Client: What is the target, and where does the binder sit on it?

Consultant: It is a RelE/ParE family toxin from a type II toxin-antitoxin system of Agarilytica rhodophyticola. The binder, an 85-residue minibinder, lays two helices against a mostly helical face. All structures and outcomes here are computed predictions, untested by experiment.

Client: The target sequence is: MYKLRPLALQDTDNIYLYSVSEFGAVVGEKYYNDIFDAFELLSTRPELGKNHQAAANLKSFPCRSHVIFYRIVAGGIVVSRVLHKSMDVERHI

The starting binder is: MSEEEEEERRVRRLRELLLKLIRLIMPEMLEEGLDEPESLKEYFRRMVERHRKAHEVSKEVFNKLIDEVVDRVLEELRRRREEEQ

I'll compare each variant with the reference, meaning the best design so far. Binder E36 lies in a loop, with no steady target contact. Does E36T help, hurt, or make no difference?

Consultant: It is predicted to be neutral. T36 also stays clear of the target, which probably explains why, although a few contacts shift elsewhere. The starting design remains the reference.

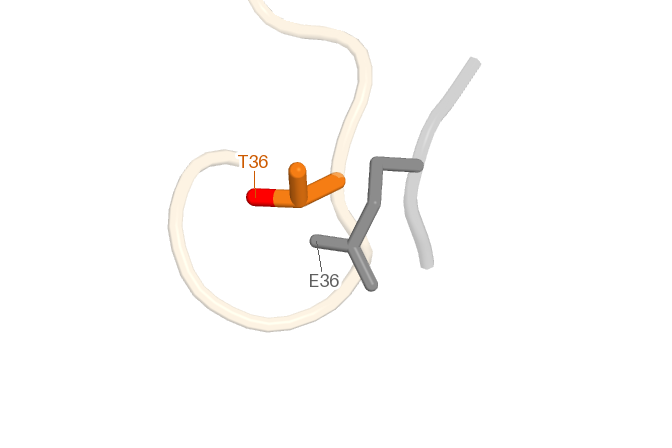
Binder mutation E36T, with no target residue near enough to draw; close-ups show old side chains in gray, new ones in orange and target residues in blue. The close-ups each come from a single predicted structure, whose polar contacts are dashed; the description keeps to bonds found in a majority of the models.

Client: L24, in the binder's first helix, rests against target S21. Would binding be better or worse after L24R?

Consultant: Worse, the prediction suggests. Arginine touches target V20 and S21 and hydrogen-bonds to the backbone of target L17, while binder R50 loses contact with target Y32. The bulky guanidinium may disturb how the binder sits, despite the added bond.

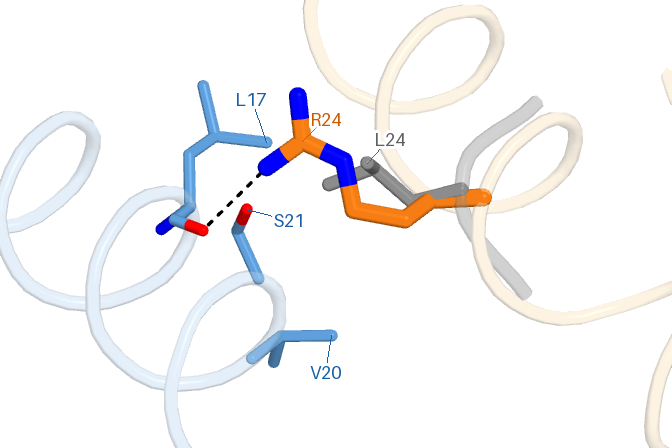
L24R beside target L17, V20 and S21.

Client: Binder L17 packs against target D13 and L17, while M47, in the second helix, grazes target Y16, A25 and E29. After L17H with M47V, how well does it bind?

Consultant: It is expected to bind about as well as before. Histidine keeps both of leucine's partners, and valine settles against E29. Both mutations may be harmless, or their effects may cancel. Neither is carried forward.

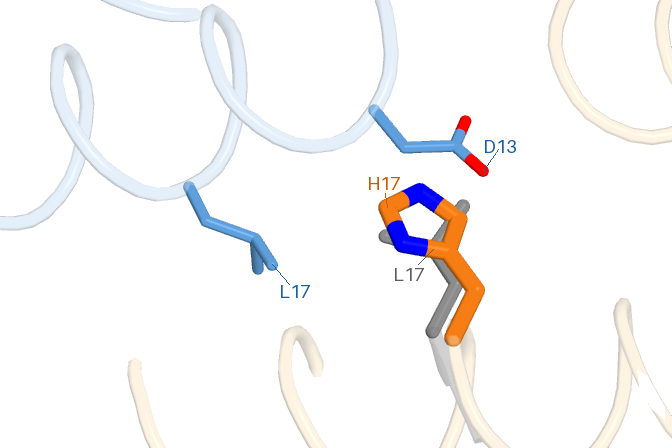
L17H with target D13 and L17.

Client: I'm deciding whether to order L24H with E56G. Binder L24 touches target S21, and E56, in a loop, only brushes target K3. Does this bind better or worse than the reference?

Consultant: Far worse; predicted binding drops sharply. Histidine meets target V20 and S21, glycine has no steady partner, and binder R50 again leaves Y32. A rigid ring may fit poorly, or glycine may loosen the loop, but the pair doesn't separate these possibilities.

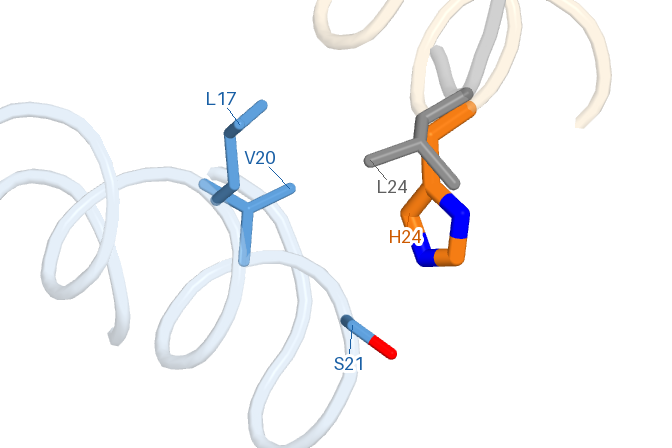
L24H near target L17, V20 and S21.

Client: Binder K20 lies against target L17, and H51 against target Y16 and Y32. Assume K20R and H51Q are introduced. Is binding predicted to drop?

Consultant: No, it's predicted to rise, and this becomes the reference. R20 keeps the same partner. Q51 hydrogen-bonds to target D13 and packs against Y32 and F36, while binder M47 engages target Y16 and E29. Glutamine's flexible amide plausibly suits a site mixing aromatic rings with an acid, though this variant alone can't assign the credit.

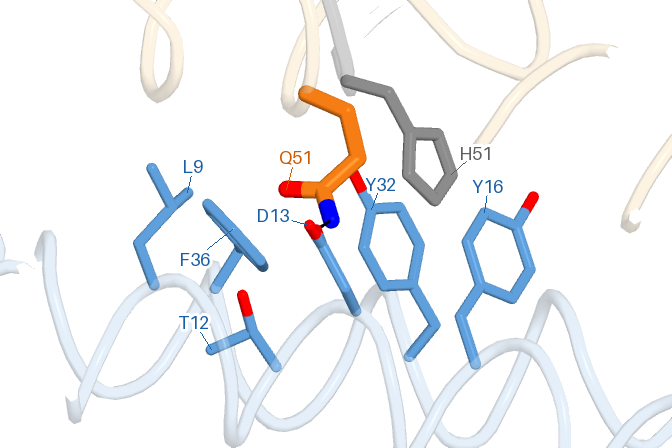
H51Q among target L9, T12, D13, Y16, Y32 and F36.

Client: Binder E28 only skims target A25. How would binding shift with E28D?

Consultant: It would probably not shift. The shorter aspartate has no steady contact, and there was apparently little to lose. E28 stays.

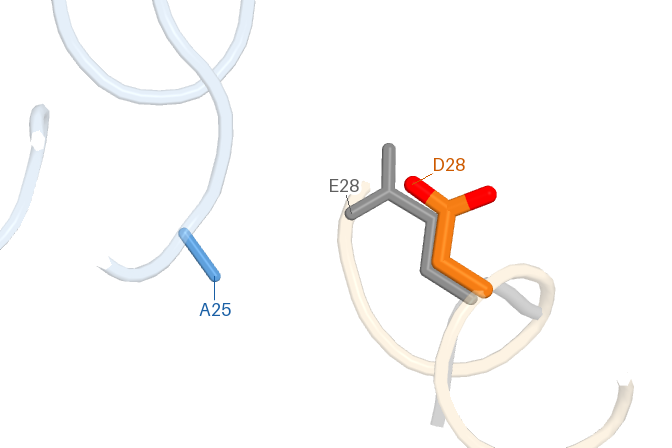
E28D next to target A25.

Client: Binder I25 covers target V20 and A25. How do you rate I25Q: helpful, harmful or neutral?

Consultant: Neutral, by prediction. Glutamine keeps V20 but lets go of A25, and binder M47 loses its contacts with Y16 and E29. Its methylene groups may replace enough of isoleucine's nonpolar surface. The reference is unchanged.

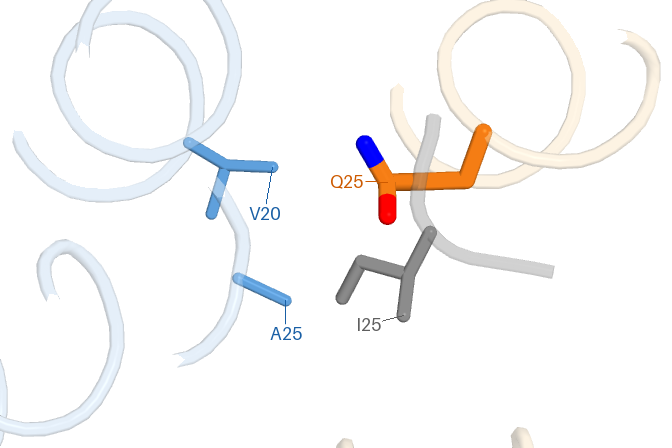
I25Q with target V20 and A25.

Client: Binder R50 packs against target Y32 and F36, hydrogen-bonds to N33, and forms salt bridges with D37 and E40. Q51 bonds to target D13 and touches the same two rings. Would binding be better or worse after R50I with Q51E?

Consultant: Far worse, it appears: the prediction no longer places the binder reliably, so there are no new contacts to trust. Removing a positive charge near D37 and E40 while adding a negative one near D13 probably suits this acidic surface badly.

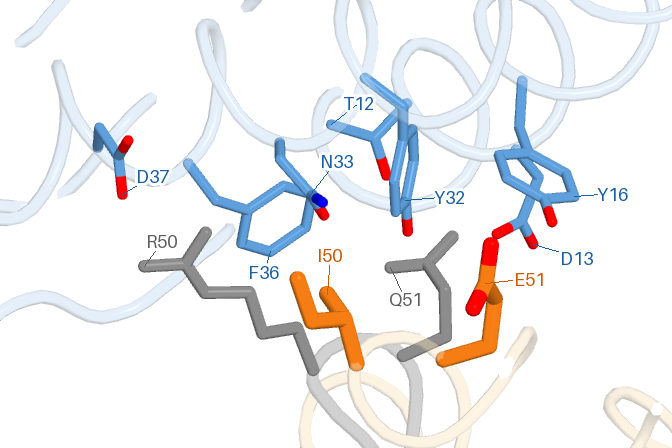
R50I and Q51E with target T12, D13, Y16, Y32, N33, F36 and D37.

Client: Binder H55 touches target L9 and hydrogen-bonds to D13, and R50 has the network just described. After R50S with H55M, how well does it bind?

Consultant: Much less well, according to the prediction, and again the binder's position is uncertain. Serine is too short and uncharged to replace arginine, and methionine cannot donate histidine's hydrogen bond. Either loss could matter.

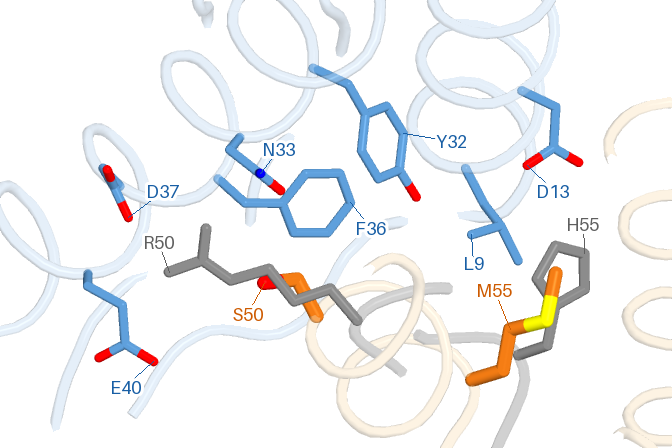
R50S and H55M with target L9, D13, Y32, N33, F36, D37 and E40.

Client: I'm considering ordering I25E, replacing the isoleucine that contacts target V20 and A25. Does it bind better or worse than the reference?

Consultant: Neither; predicted binding is about the same, so I25 stays. Like glutamine, glutamate retains only V20. Binder M47 trades Y16 and E29 for target A25, and R20 gains a hydrogen bond to target N14. Position 25 may be exposed enough for a charged tip to stay in water.

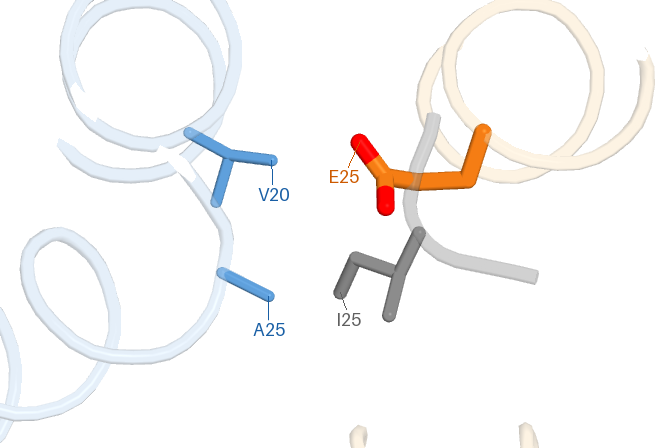
I25E beside target V20 and A25.

Client: In this reference, binder L24 touches target V20 and S21. Suppose L24K is introduced. Is binding predicted to drop?

Consultant: No, it's predicted to stay level, and L24 is kept. Lysine lies along target L17 and S21, and binder E28 bonds to the backbone of target A25. Positive charge alone therefore seems not to explain the arginine result. Lysine's slimmer tip may fit more easily, although the reference has also changed since then.

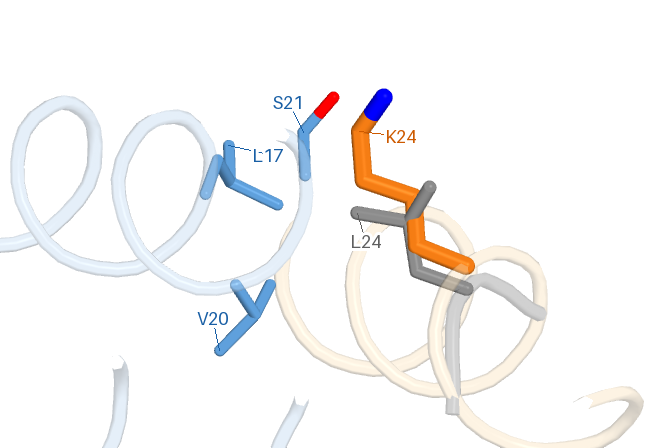
L24K with target L17, V20 and S21.

Client: Binder Y43 makes glancing contact with target A25 and E29, while Q51 bonds to D13 and touches Y32 and F36. How would binding shift with Y43A and Q51H together?

Consultant: It would likely weaken. Alanine makes no steady contact, histidine returns to Y16 and Y32 without the D13 bond, and binder M47 loses Y16 and E29. That missing bond is a plausible cause, but removing the tyrosine could also contribute.

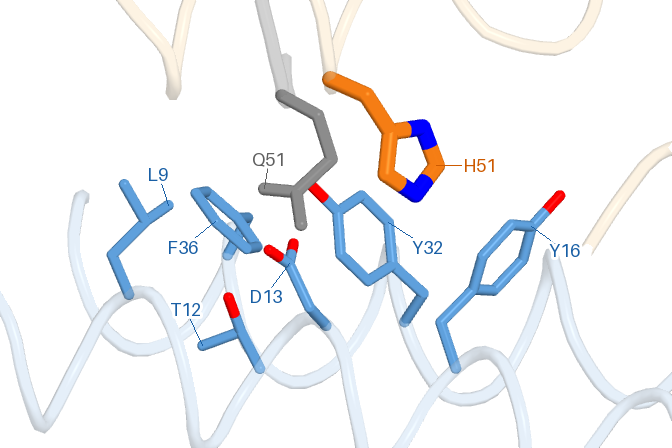
Q51H amid target L9, T12, D13, Y16, Y32 and F36.

Client: Binder M47 packs against target Y16 and E29, and its backbone hydrogen-bonds to Y16. Does M47V alone help, hurt, or make no difference?

Consultant: It is predicted to help, and becomes the reference. Valine keeps the backbone bond and the E29 contact but stops packing on Y16. The contacts don't explain the gain well; a compact side chain may let the helix seat better. Its earlier neutral showing came with L17H and before K20R and H51Q, so context may matter.

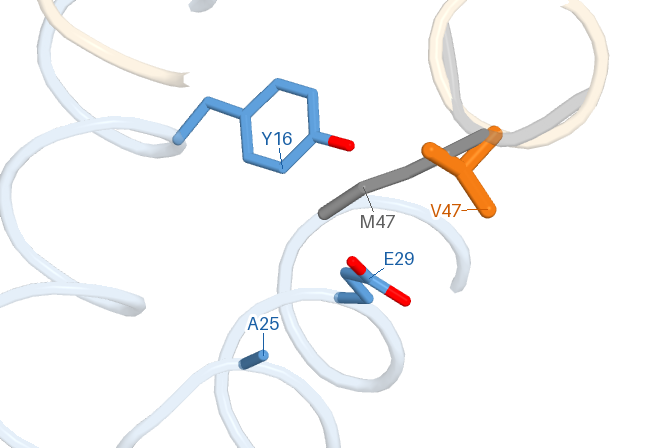
M47V with target Y16, A25 and E29.

Client: Binder R50 now bonds to the side chain and backbone of target N33, touches F36 and pairs with D37. Would binding be better or worse after R50I alone?

Consultant: Worse, in the prediction. Isoleucine packs against target Y32 and F36 but offers nothing polar, and binder Q51 loses D13 and F36. Covering the rings is apparently not enough: arginine's charged, hydrogen-bonding tip seems to matter too.

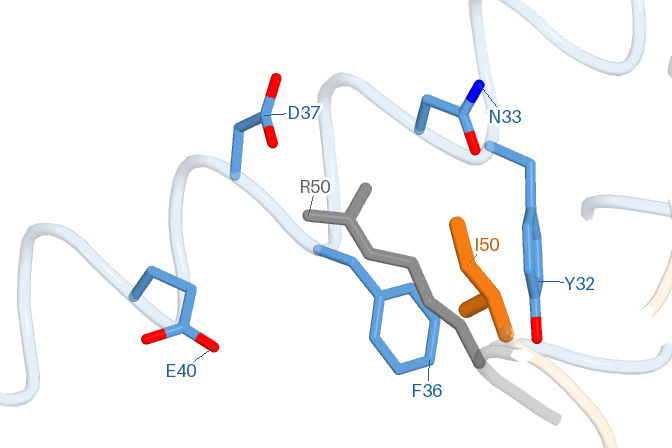
R50I facing target Y32, N33, F36, D37 and E40.

Client: Binder Q51 now hydrogen-bonds to target D13 and Y32 and packs against Y16, Y32 and F36. After Q51H by itself, how well does it bind?

Consultant: Probably far less well than before. Histidine still touches Y16 and Y32 and bonds to Y32, but misses D13 and F36. This isolates position 51 and suggests that glutamine drove the earlier gain alongside K20R, perhaps because its amide reaches D13 where the stiffer ring does not.

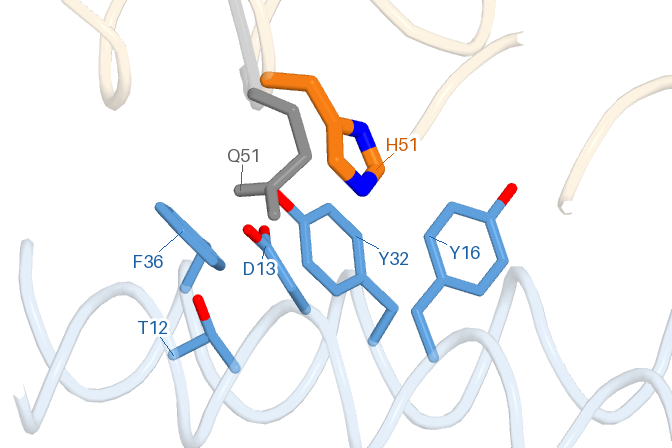
Q51H with target T12, D13, Y16, Y32 and F36.

Client: I'm weighing an order for I25M, where binder I25 still sits against target V20 and A25. Does it bind better or worse than the reference?

Consultant: Better; predicted binding improves, so the mutation is kept. Methionine holds both partners and extends to target E29. Binder L24 gains target L17, although Q51 stops packing on Y16 and F36. Glutamine and glutamate are also long but gave up A25, so length combined with nonpolar character is the likely advantage.

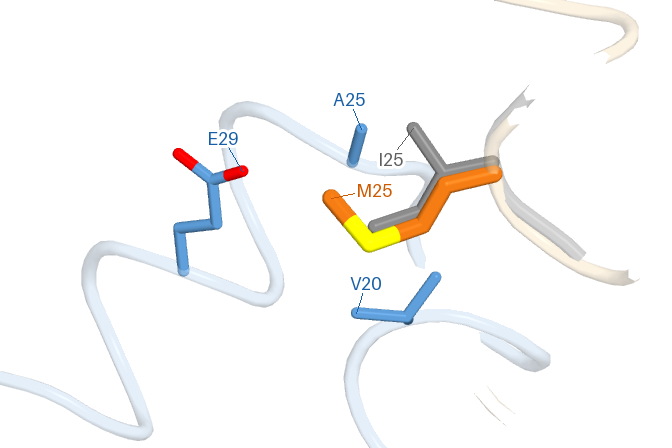
I25M with target V20, A25 and E29.

Client: Which design comes out best overall?

Consultant: The one carrying K20R, I25M, M47V and H51Q. It is predicted to bind far better than the starting design, with a confidently modelled interface.

Its sequence is: MSEEEEEERRVRRLRELLLRLIRLMMPEMLEEGLDEPESLKEYFRRVVERQRKAHEVSKEVFNKLIDEVVDRVLEELRRRREEEQ

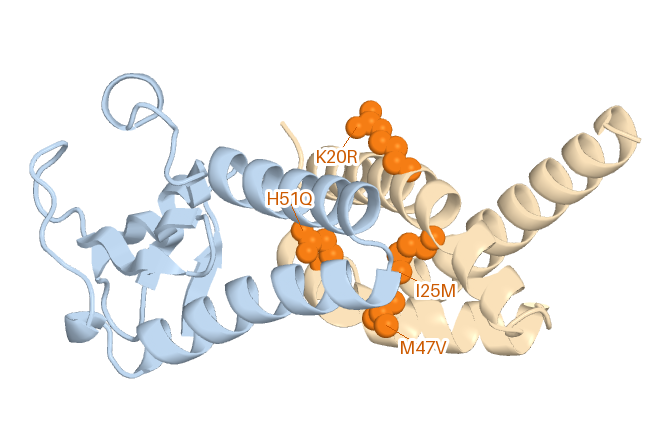
The whole final complex, with the target in pale blue, the binder in pale orange and side chains that differ from the start as orange spheres.

Client: So what does this target want from a binder?

Consultant: The predictions favor polar anchors on the binder's second helix. Arginine at 50 lies over target F36, bonds to N33 and pairs with D37 and E40. Glutamine at 51 bonds to target T12, D13 and Y32. H55 also bonds to D13 and A54 touches F36, though neither is tested alone. Compact valine is preferred to methionine at 47 in this setting.

On the first helix, they favor largely nonpolar contact. Binder L17, R20, L21 and L24 gather around target L17, with L21 also reaching Y16 and V20, and methionine at 25 spans target V20, A25 and E29. Polar residues at 25, lysine at 24, aspartate at 28 and threonine at 36 are tolerated without predicted gain.

The predictions argue against giving up R50, restoring histidine at 51, or placing arginine at 24. Histidine at 24, glycine at 56, glutamate at 51, methionine at 55 and alanine at 43 also call for caution, though each fares poorly only as part of a pair.